The surface this nanobody covers is a patch of strands and loops on a DUF397 domain-containing protein from Nocardia. Leucine and alanine side chains offer greasy footholds, with polar and acidic groups around them. Every structure and binding outcome here comes from computational prediction; none has been measured.

The target reads: MMFTGPRRAGRRTSTYSDHGNGCVAVDFLSDSTGSHTALIEVTDTKLTDSPAILFTPAQWSAWQDEVASNELTNTNGCVNVTAAEGTWRVDAVDGTATFLFNETEWRAFRKGVLDNEFAANVAFATS

The starting nanobody reads: EVQLVESGGGLVQAGGSLRLSCVASGITDDTYMMAWYRQPPGNERDWVATIALELLYYADSVKGRFTVSRDNAKNTLYLQMNSLEPEDTATYYCWDQTNMIWGQGTLVTVSS

Predicted starting complex, target first:
């Protein structure tokens, strides 16, 4: 029996990310049909066994808007972001993960969001 | 409209087992992520387990003892709880993340 798991579009980071630092990493997951993005997976590249935060497409869109506006309204339903003294703490509301990003990591992620690098309308390579 | 109804809670002796069910009505085909939470008496609601597509996730405190699963034909999420301990005593809630809807909860009491 072959384990197939969900289809993945491929893990990516912001084009603004520094190779030598941690990054917000994003992947897009679909069901077996691969017809659309079902979930968005966020991990932290500086962790070797990073836990994952999973967003619905609606939550992902809402969070990207919050990131782009630089407002920490925390109304997206998936994560709460707390920023203080150059640290961005990202807590999954379900308690599954906490990530800490410095200003360089966060700025790179935000610039990627502003350039629409993480839009969920990706293709899954099998049709 | 999505509604979630949990069942299967009750009183059980330590070391025992229970299976909780969460029946969803009005669920759409794109509900990919559901979870179980629990609220021990006098405490905050804690995450227990999540099923997302075919991926399964568990809190450290329940790994190896609890199994989350679902039957899409019945729109039912399950939590199989084995080797129950008194600290598992809580009201257990079903959570549908897509629709941001909680169930009403089912009480599990584990006696020593």
């Amino acid at each position: 029996m072959m384990f197939t798991g969900p289809r993945r579009a491929g893990r990516r980071t912001s084009t603004y990310s520094d190779h030598g630092n941690g990054c917000v990493a994003v992947d897009f997951l679909s069901d077996s049909t691969g017809s659309h993005t079902a979930l968005i997976e966020v991990t932290d590249t500086k962790l070797t066994d990073s836990p994952a935060i999973l967003f619905t497409p609606a939550q992902w869109s809402a969070w990207q808007d919050e990131v782009a506006s630089n407002e920490l309204t925390n109304t997206n339903g998936c994560v709460n972001v707390t920023a203080a003294e150059g640290t961005w703490r990202v807590d999954a509301v379900d308690g599954t993960a906490t990530f800490l990003f410095n200003e360089t990591e966060w700025r790179a992620f935000r610039k990627g969001v502003l350039d629409n690098e993480f839009a969920a309308n990706v293709a899954f390579a099998t049709s | 409209e999505v509604q979630l109804v949990e069942s299967g809670g009750g009183l059980v002796q330590a070391g025992g087992s229970l299976r909780l069910s969460c029946v969803a009505s009005g669920i759409t085909d794109d509900t990919y992520m559901m979870a179980w939470y629990r609220q021990p008496p006098g405490n905050e609601r804690d995450w227990v387990a999540t099923i997302a597509l075919e991926l399964l996730y568990y809190a450290d405190s329940v790994k190896g003892r609890f199994t989350v699963s679902r039957d899409n034909a019945k729109n039912t999420l399950y939590l199989q709880m084995n080797s129950l301990e008194p600290e598992d005593t809580a009201t257990y809630y079903c959570w549908d993340q897509t629709n941001m809807i909680w169930g009403q909860g089912t009480l599990v009491t584990v006696s020593s």

Numbering runs straight along each chain, without an antibody scheme. All replacements are in the binder, and each variant is built on, and compared with, the current lead, initially this starting design.

We begin with Leu53→Gly and Thr98→Ile. Leu53, in CDR2, nestles among the target's Pro6, Leu29, Asp31, Ala38 and Leu39, while Thr98, in CDR3, only grazes its Thr56. Predicted binding is much weaker, and the binder cannot be placed reliably. Glycine probably leaves that largely hydrophobic patch uncovered, though either replacement could contribute.

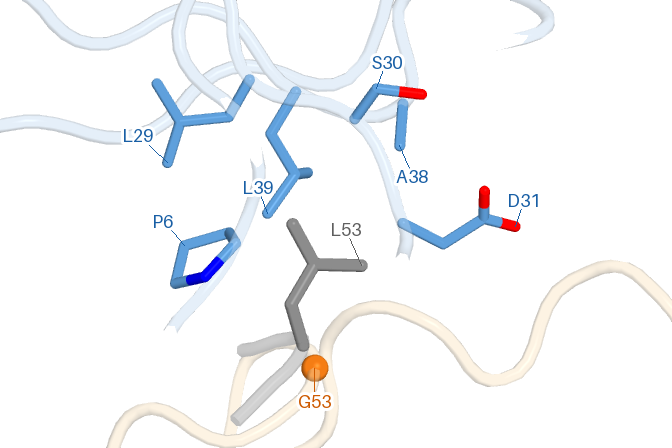
Leu53→Gly, overlaid on the earlier pose near target Pro6, Leu29, Ala38 and Leu39, with the old side chain gray, the new orange and the target blue. Each close-up shows one of several predicted models, with close polar atoms joined by dashes; a bond that most other predictions lack is treated as absent in the text.

Next come Gln97→Arg and Met100→Gln, in CDR3. Gln97 hydrogen-bonds to the target's Gln59 and Leu54 backbone; Met100 brushes its Gln59 and Gly77. The modelled interaction gets much stronger, and this becomes the current lead. Arg97 keeps both bonds and adds a salt bridge to target Asp94, a plausible source of the gain, while Gln100 makes no lasting contact. Elsewhere, binder Tyr57 gains a hydrogen bond to target Glu41, and binder Tyr32 lets go of target His36 and Ala38.

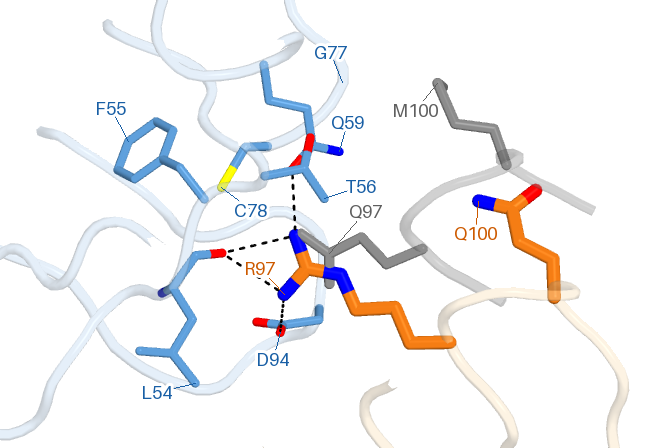
Gln97→Arg and Met100→Gln, with target Leu54, Gln59, Gly77 and Asp94.

Now take Tyr32→Pro, in CDR1, where the tyrosine has no persistent partner. Predicted binding is far weaker. Proline makes no steady contact either, so the contacts leave this unexplained; its rigid ring may alter the loop in this setting.

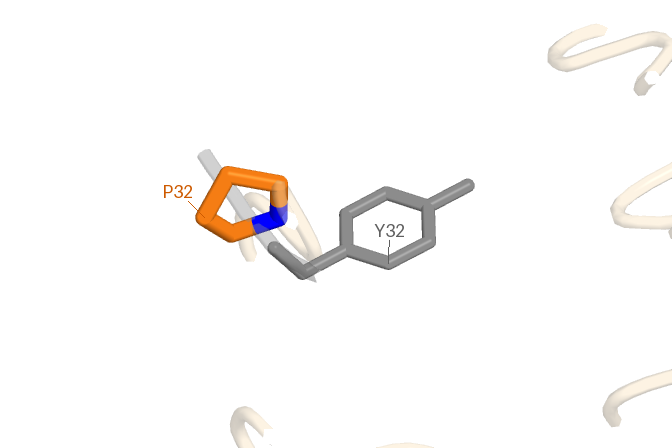
Tyr32→Pro, with no target residue close enough to draw.

Leu53→Val and Leu55→Val shorten CDR2 side chains. Leu53 now lies against the target's Leu29, Ser30, Ala38 and Leu39, and Leu55 against its Pro6 and Leu29. The modelled interaction weakens sharply. Both valines reach only Pro6, suggesting that greasiness needs enough length to cover this patch.

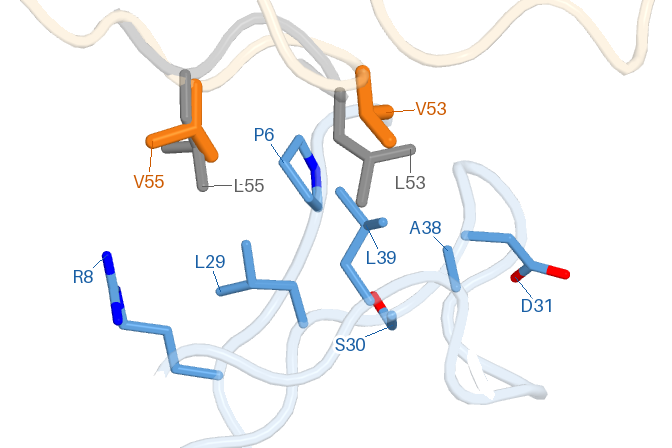
Leu53→Val and Leu55→Val, with target Pro6, Leu29, Ala38 and Leu39.

Arg97→Gln, on its own, restores the original residue in place of the arginine that links the target's Leu54, Gln59 and Asp94. Predicted binding is much weaker. Glutamine holds only Gln59, and binder Tyr37 and Tyr57 lose their hydrogen bonds to the target too. This isolates the arginine's value: its reach and positive charge seem to settle the wider interface.

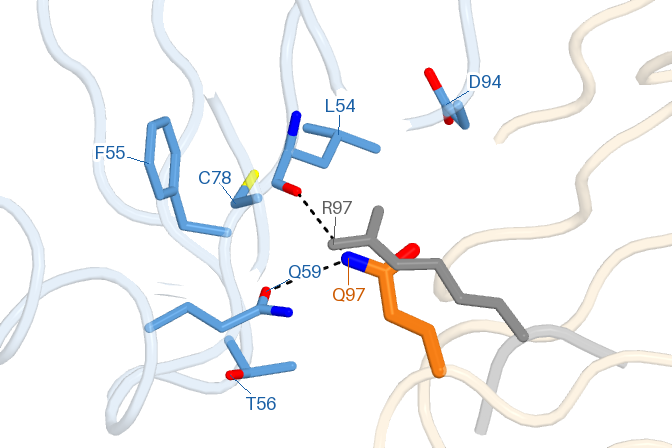
Arg97→Gln, with target Leu54, Gln59 and Asp94.

Consider Ala52→Ile with Arg97→Asn. The binder's Ala52, in CDR2, lightly touches target Leu39 and Leu54, while Arg97 bridges to target Asp94. The modelled interaction gets far weaker, with no trustworthy pose. Asparagine is short and neutral, and isoleucine may crowd a tight spot.

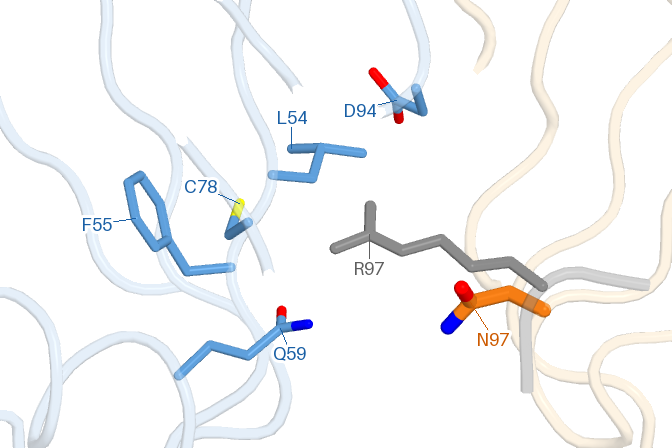
Arg97→Asn, overlaid on the earlier pose near target Leu54, Gln59 and Asp94.

Another variant combines Glu54→Asp and Arg97→His. The binder's Glu54, in CDR2, skims target Thr4 and Pro6; Arg97 has its usual polar partners. Here predicted binding is considerably weaker. The new aspartate rests on Pro6, and histidine bonds only to target Gln59. Shorter and mostly uncharged, histidine is probably a poor partner for Asp94.

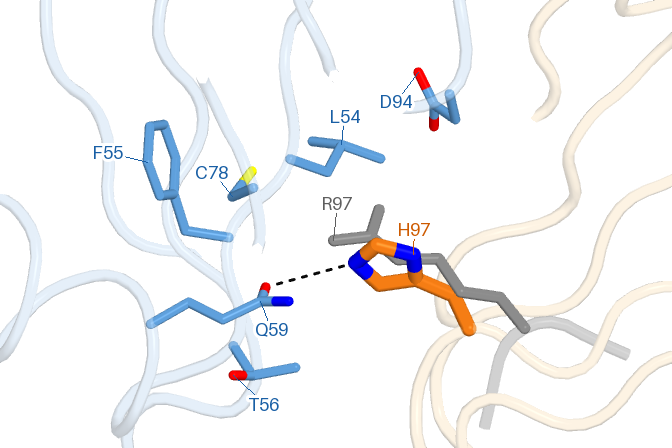
Arg97→His, with target Leu54, Gln59 and Asp94.

Met33→Ile changes a CDR1 residue that leans on the target's Leu39 and Leu54. Predicted binding is stronger, and the current lead takes on Ile33. Isoleucine retains only Leu39, so added contact is not the explanation. A stiffer, branched side chain may fit there with less loss of freedom.

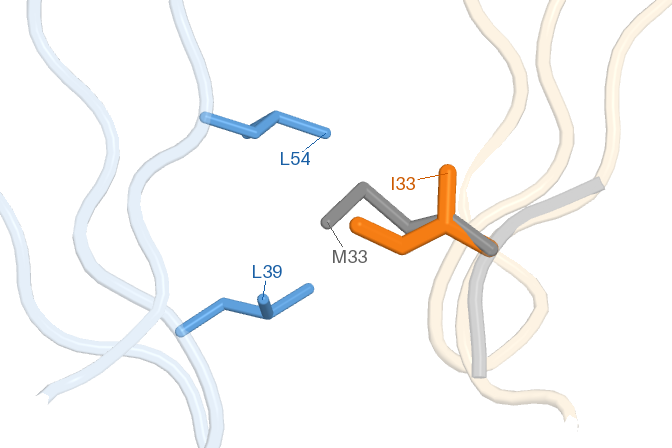
Met33→Ile, with target Leu39 and Leu54.

With Leu53→Val and Arg97→Glu, we alter both the leucine covering target Leu29, Ala38 and Leu39 and the arginine paired with target Asp94. The modelled interaction is much weaker, and no dependable placement emerges. Glutamate would put negative charge beside negative charge, likely compounding valine's short reach.

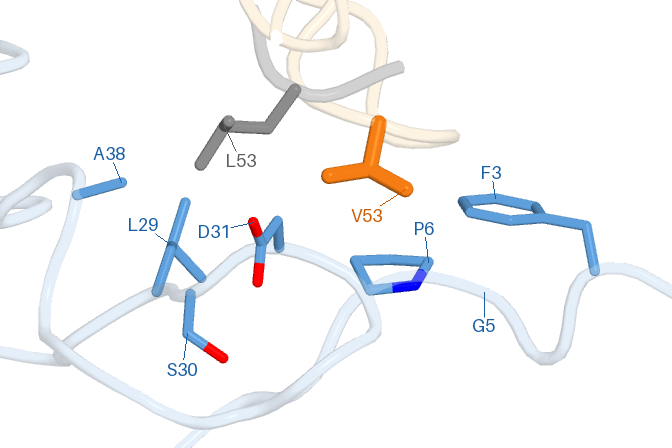
Leu53→Val, with target Pro6, Leu29, Asp31 and Ala38.

Tyr57→Arg with Arg97→Gln moves the positive charge to CDR2. Tyr57 bonds to the target's Glu41 and lies along its Ala52 and Leu54; Arg97 holds its Asp94. The result is far weaker predicted binding. Arg57 still touches Leu54 and bonds to target Thr96 and the Ala52 backbone, but misses Glu41. Gln97 keeps the hydrogen bonds without the salt bridge. Apparently, it matters where the charge sits.

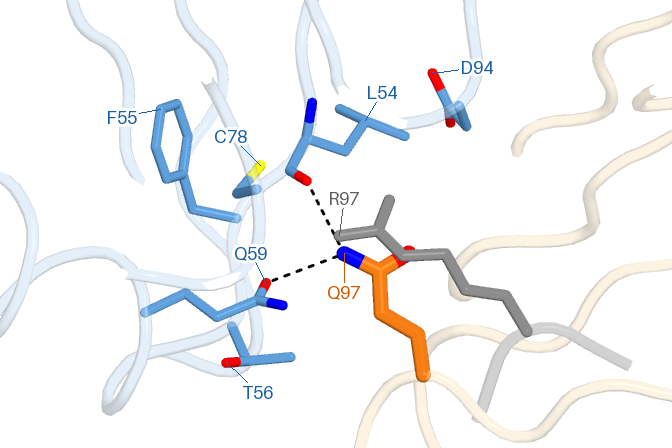
Arg97→Gln, with target Leu54, Gln59 and Asp94.

Then we have Ile33→Trp and Arg97→Asn, replacing the isoleucine on target Leu39 and the arginine at target Asp94. The modelled interaction gets much weaker, leaving the pose uncertain. Tryptophan may be too bulky, but losing the arginine could be enough by itself.

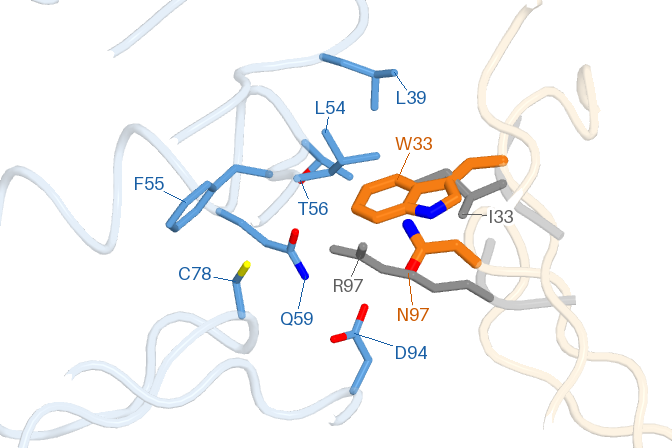
Ile33→Trp and Arg97→Asn, with target Leu39, Leu54, Gln59 and Asp94.

Leu53→Phe and Tyr57→Ser change the CDR2 residues that meet target Leu29 and Leu39 on one hand, and Glu41 and Leu54 on the other. Predicted binding is far weaker, without a credible pose. Phenylalanine may be the wrong shape, while serine's hydroxyl is probably too close to the backbone to reach Glu41.

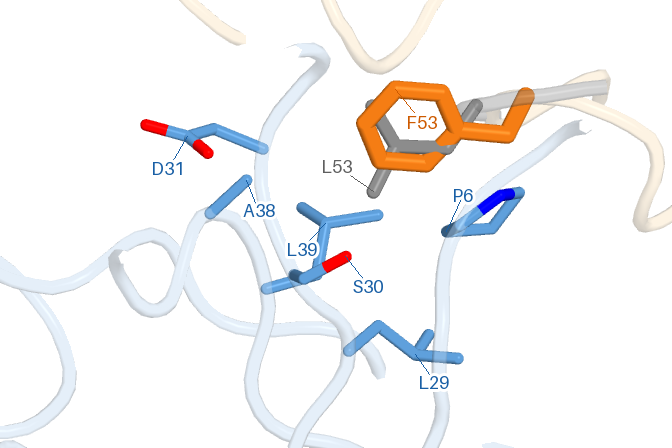
Leu53→Phe, with target Leu29, Ser30, Ala38 and Leu39.

The same positions, with the same partners, now receive Leu53→Ser and Tyr57→Phe. The modelled interaction is greatly weakened, and its geometry is unresolved. Serine offers little to a greasy patch, and phenylalanine lacks the hydroxyl that bonds to target Glu41; either could be responsible.

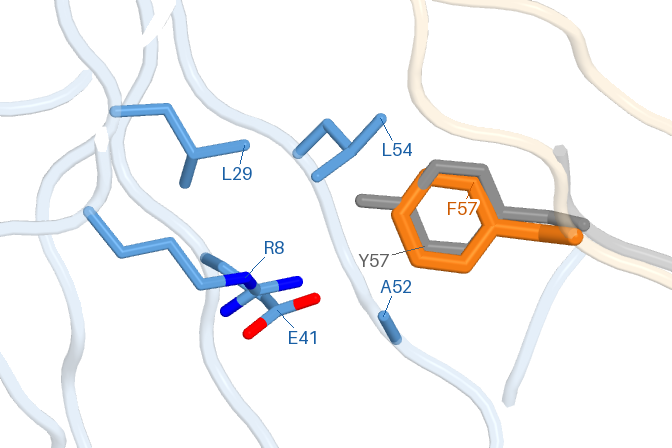
Tyr57→Phe, with target Glu41, Ala52 and Leu54.

Ala52→Glu and Leu53→Gly alter neighbours in the binder: the alanine at the edge of target Leu39 and Leu54, and the leucine spanning target Leu29 to Leu39. Predicted binding comes out much weaker, with no reliable arrangement. The pair would bring a charge up to leucines while stripping away hydrophobic cover, both plausibly costly.

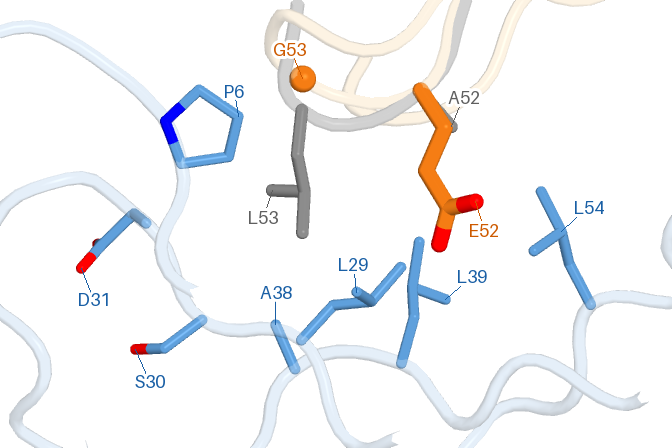
Ala52→Glu and Leu53→Gly, overlaid on the earlier pose near target Leu29, Leu39 and Leu54.

Back in CDR1, Tyr32→Pro comes with Met34→Leu. Neither old residue holds a steady contact with the target. The modelled interaction gets stronger, and both enter the current lead. The new residues also stay clear, although binder Leu53 gains target Asp31. Proline was unfavorable earlier, but now has Ile33 and Leu34 beside it, so its effect may depend on the loop around it. We cannot credit either replacement alone.

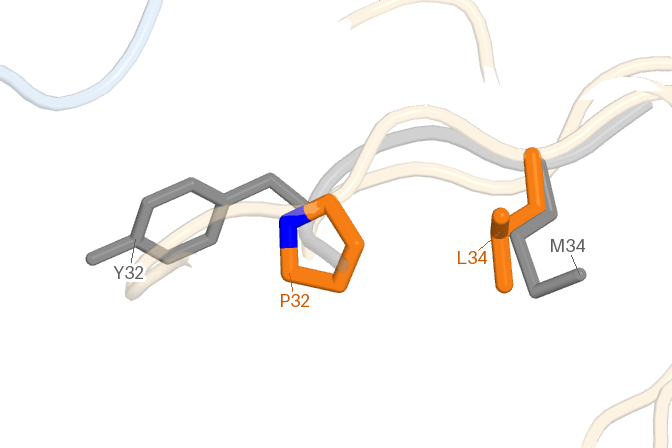
Tyr32→Pro and Met34→Leu, with no target residue close enough to draw.

Next are Leu55→Ile and Trp95→Tyr. Leu55 sits against the target's Pro6 and Leu29, and Trp95, in CDR3, against its Asp94. Predicted binding is stronger, so the current lead adopts both. Ile55 keeps both partners. Tyr95 has no lasting contact, but binder Tyr37 and Arg97 now press against Asp94. The smaller ring may give them room, though the replacements are not tested separately.

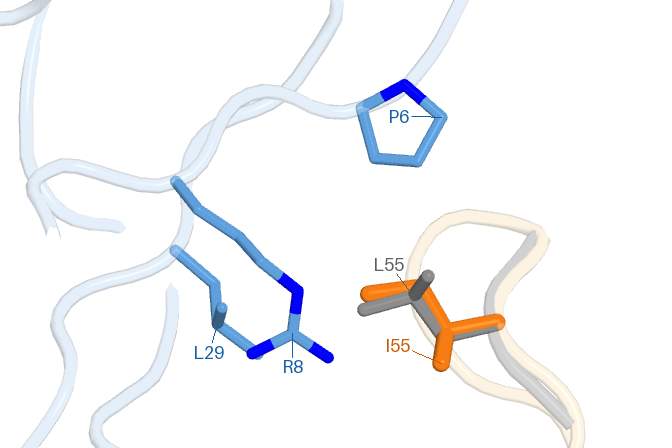
Leu55→Ile, with target Pro6, Arg8 and Leu29.

Thr31→Arg and Arg97→Tyr shift a charge to CDR1. Binder Thr31 rests on target Ala38 and Leu39, while Arg97 engages target Leu54, Gln59 and Asp94. The modelled interaction gets far weaker. Arg31 trades its position's old contacts for a salt bridge with the target's Asp31; Tyr97 touches and hydrogen-bonds to Asp94 but loses the other partners. The new salt bridge seems not to repay these losses.

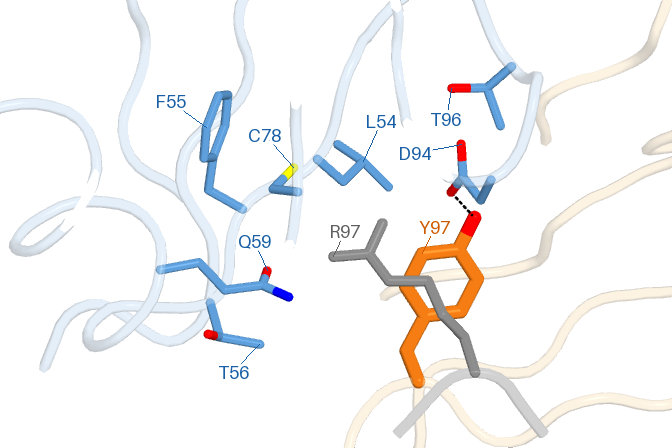
Arg97→Tyr, with target Leu54, Gln59, Asp94 and Thr96.

Ala52→Val and Tyr57→Phe make CDR2 greasier. The binder's Ala52 just reaches target Leu39 and Leu54, and Tyr57 meets the target's Glu41, Ala52 and Leu54. Predicted binding is much weaker. Val52 settles on Leu39, but binder Leu53 loses that contact, perhaps displaced. Phe57 keeps the nonpolar partners and loses Glu41, consistent with a role for the hydroxyl.

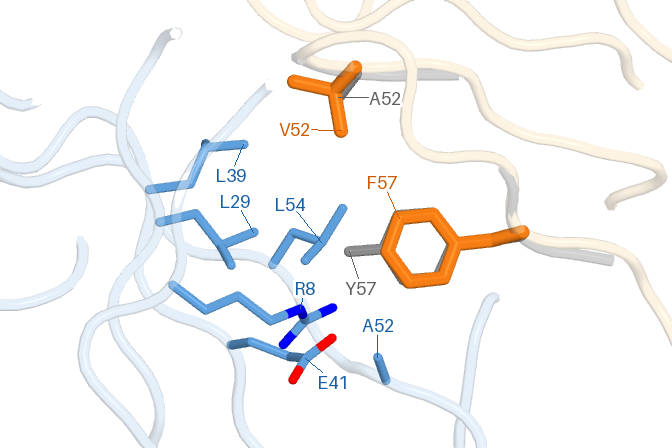
Ala52→Val and Tyr57→Phe, with target Leu39, Glu41, Ala52 and Leu54.

The best design overall therefore carries Tyr32→Pro, Met33→Ile, Met34→Leu, Leu55→Ile, Trp95→Tyr, Gln97→Arg and Met100→Gln. Its predicted binding is far stronger than the starting design's, and its interface is modelled with confidence.

Its sequence reads: EVQLVESGGGLVQAGGSLRLSCVASGITDDTPILAWYRQPPGNERDWVATIALEILYYADSVKGRFTVSRDNAKNTLYLQMNSLEPEDTATYYCYDRTNQIWGQGTLVTVSS

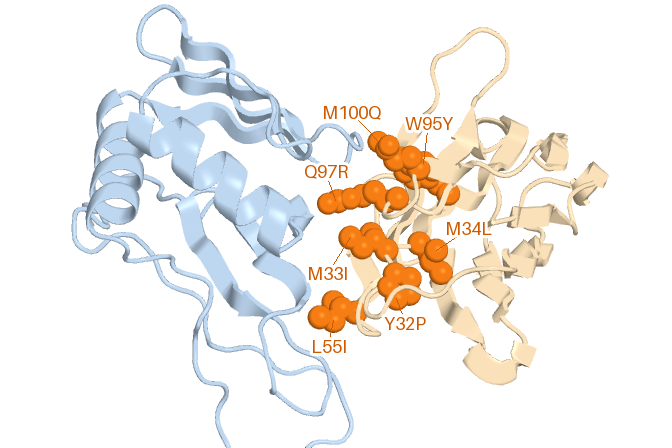
The whole final complex, with the target pale blue, the binder pale orange and side chains that differ from the start as orange spheres.

So what does this target want? Most clearly, the predictions favor arginine at binder position 97, pairing with target Asp94 while bonding to Gln59 and the Leu54 backbone. They favor medium-sized aliphatic residues over the greasy patch: leucine at 53 for target Leu29, Ala38 and Leu39, isoleucine at 33 for Leu39, and isoleucine or leucine at 55 for Pro6 and Leu29. Tyrosine at 57 offers a ring to target Leu54 and a hydroxyl to Glu41. Binder Thr31 adds cover on Ala38 and Leu39, and framework Tyr37 and Trp47 meet target Asp94 and Thr96.

The predictions argue against neutral or acidic residues at 97, and against proline at 32 without its accompanying CDR1 replacements. With less certainty, since these changes come only in pairs, they also disfavor shrinking or enlarging Leu53, outgrowing alanine at binder position 52, and giving up tyrosine at 57.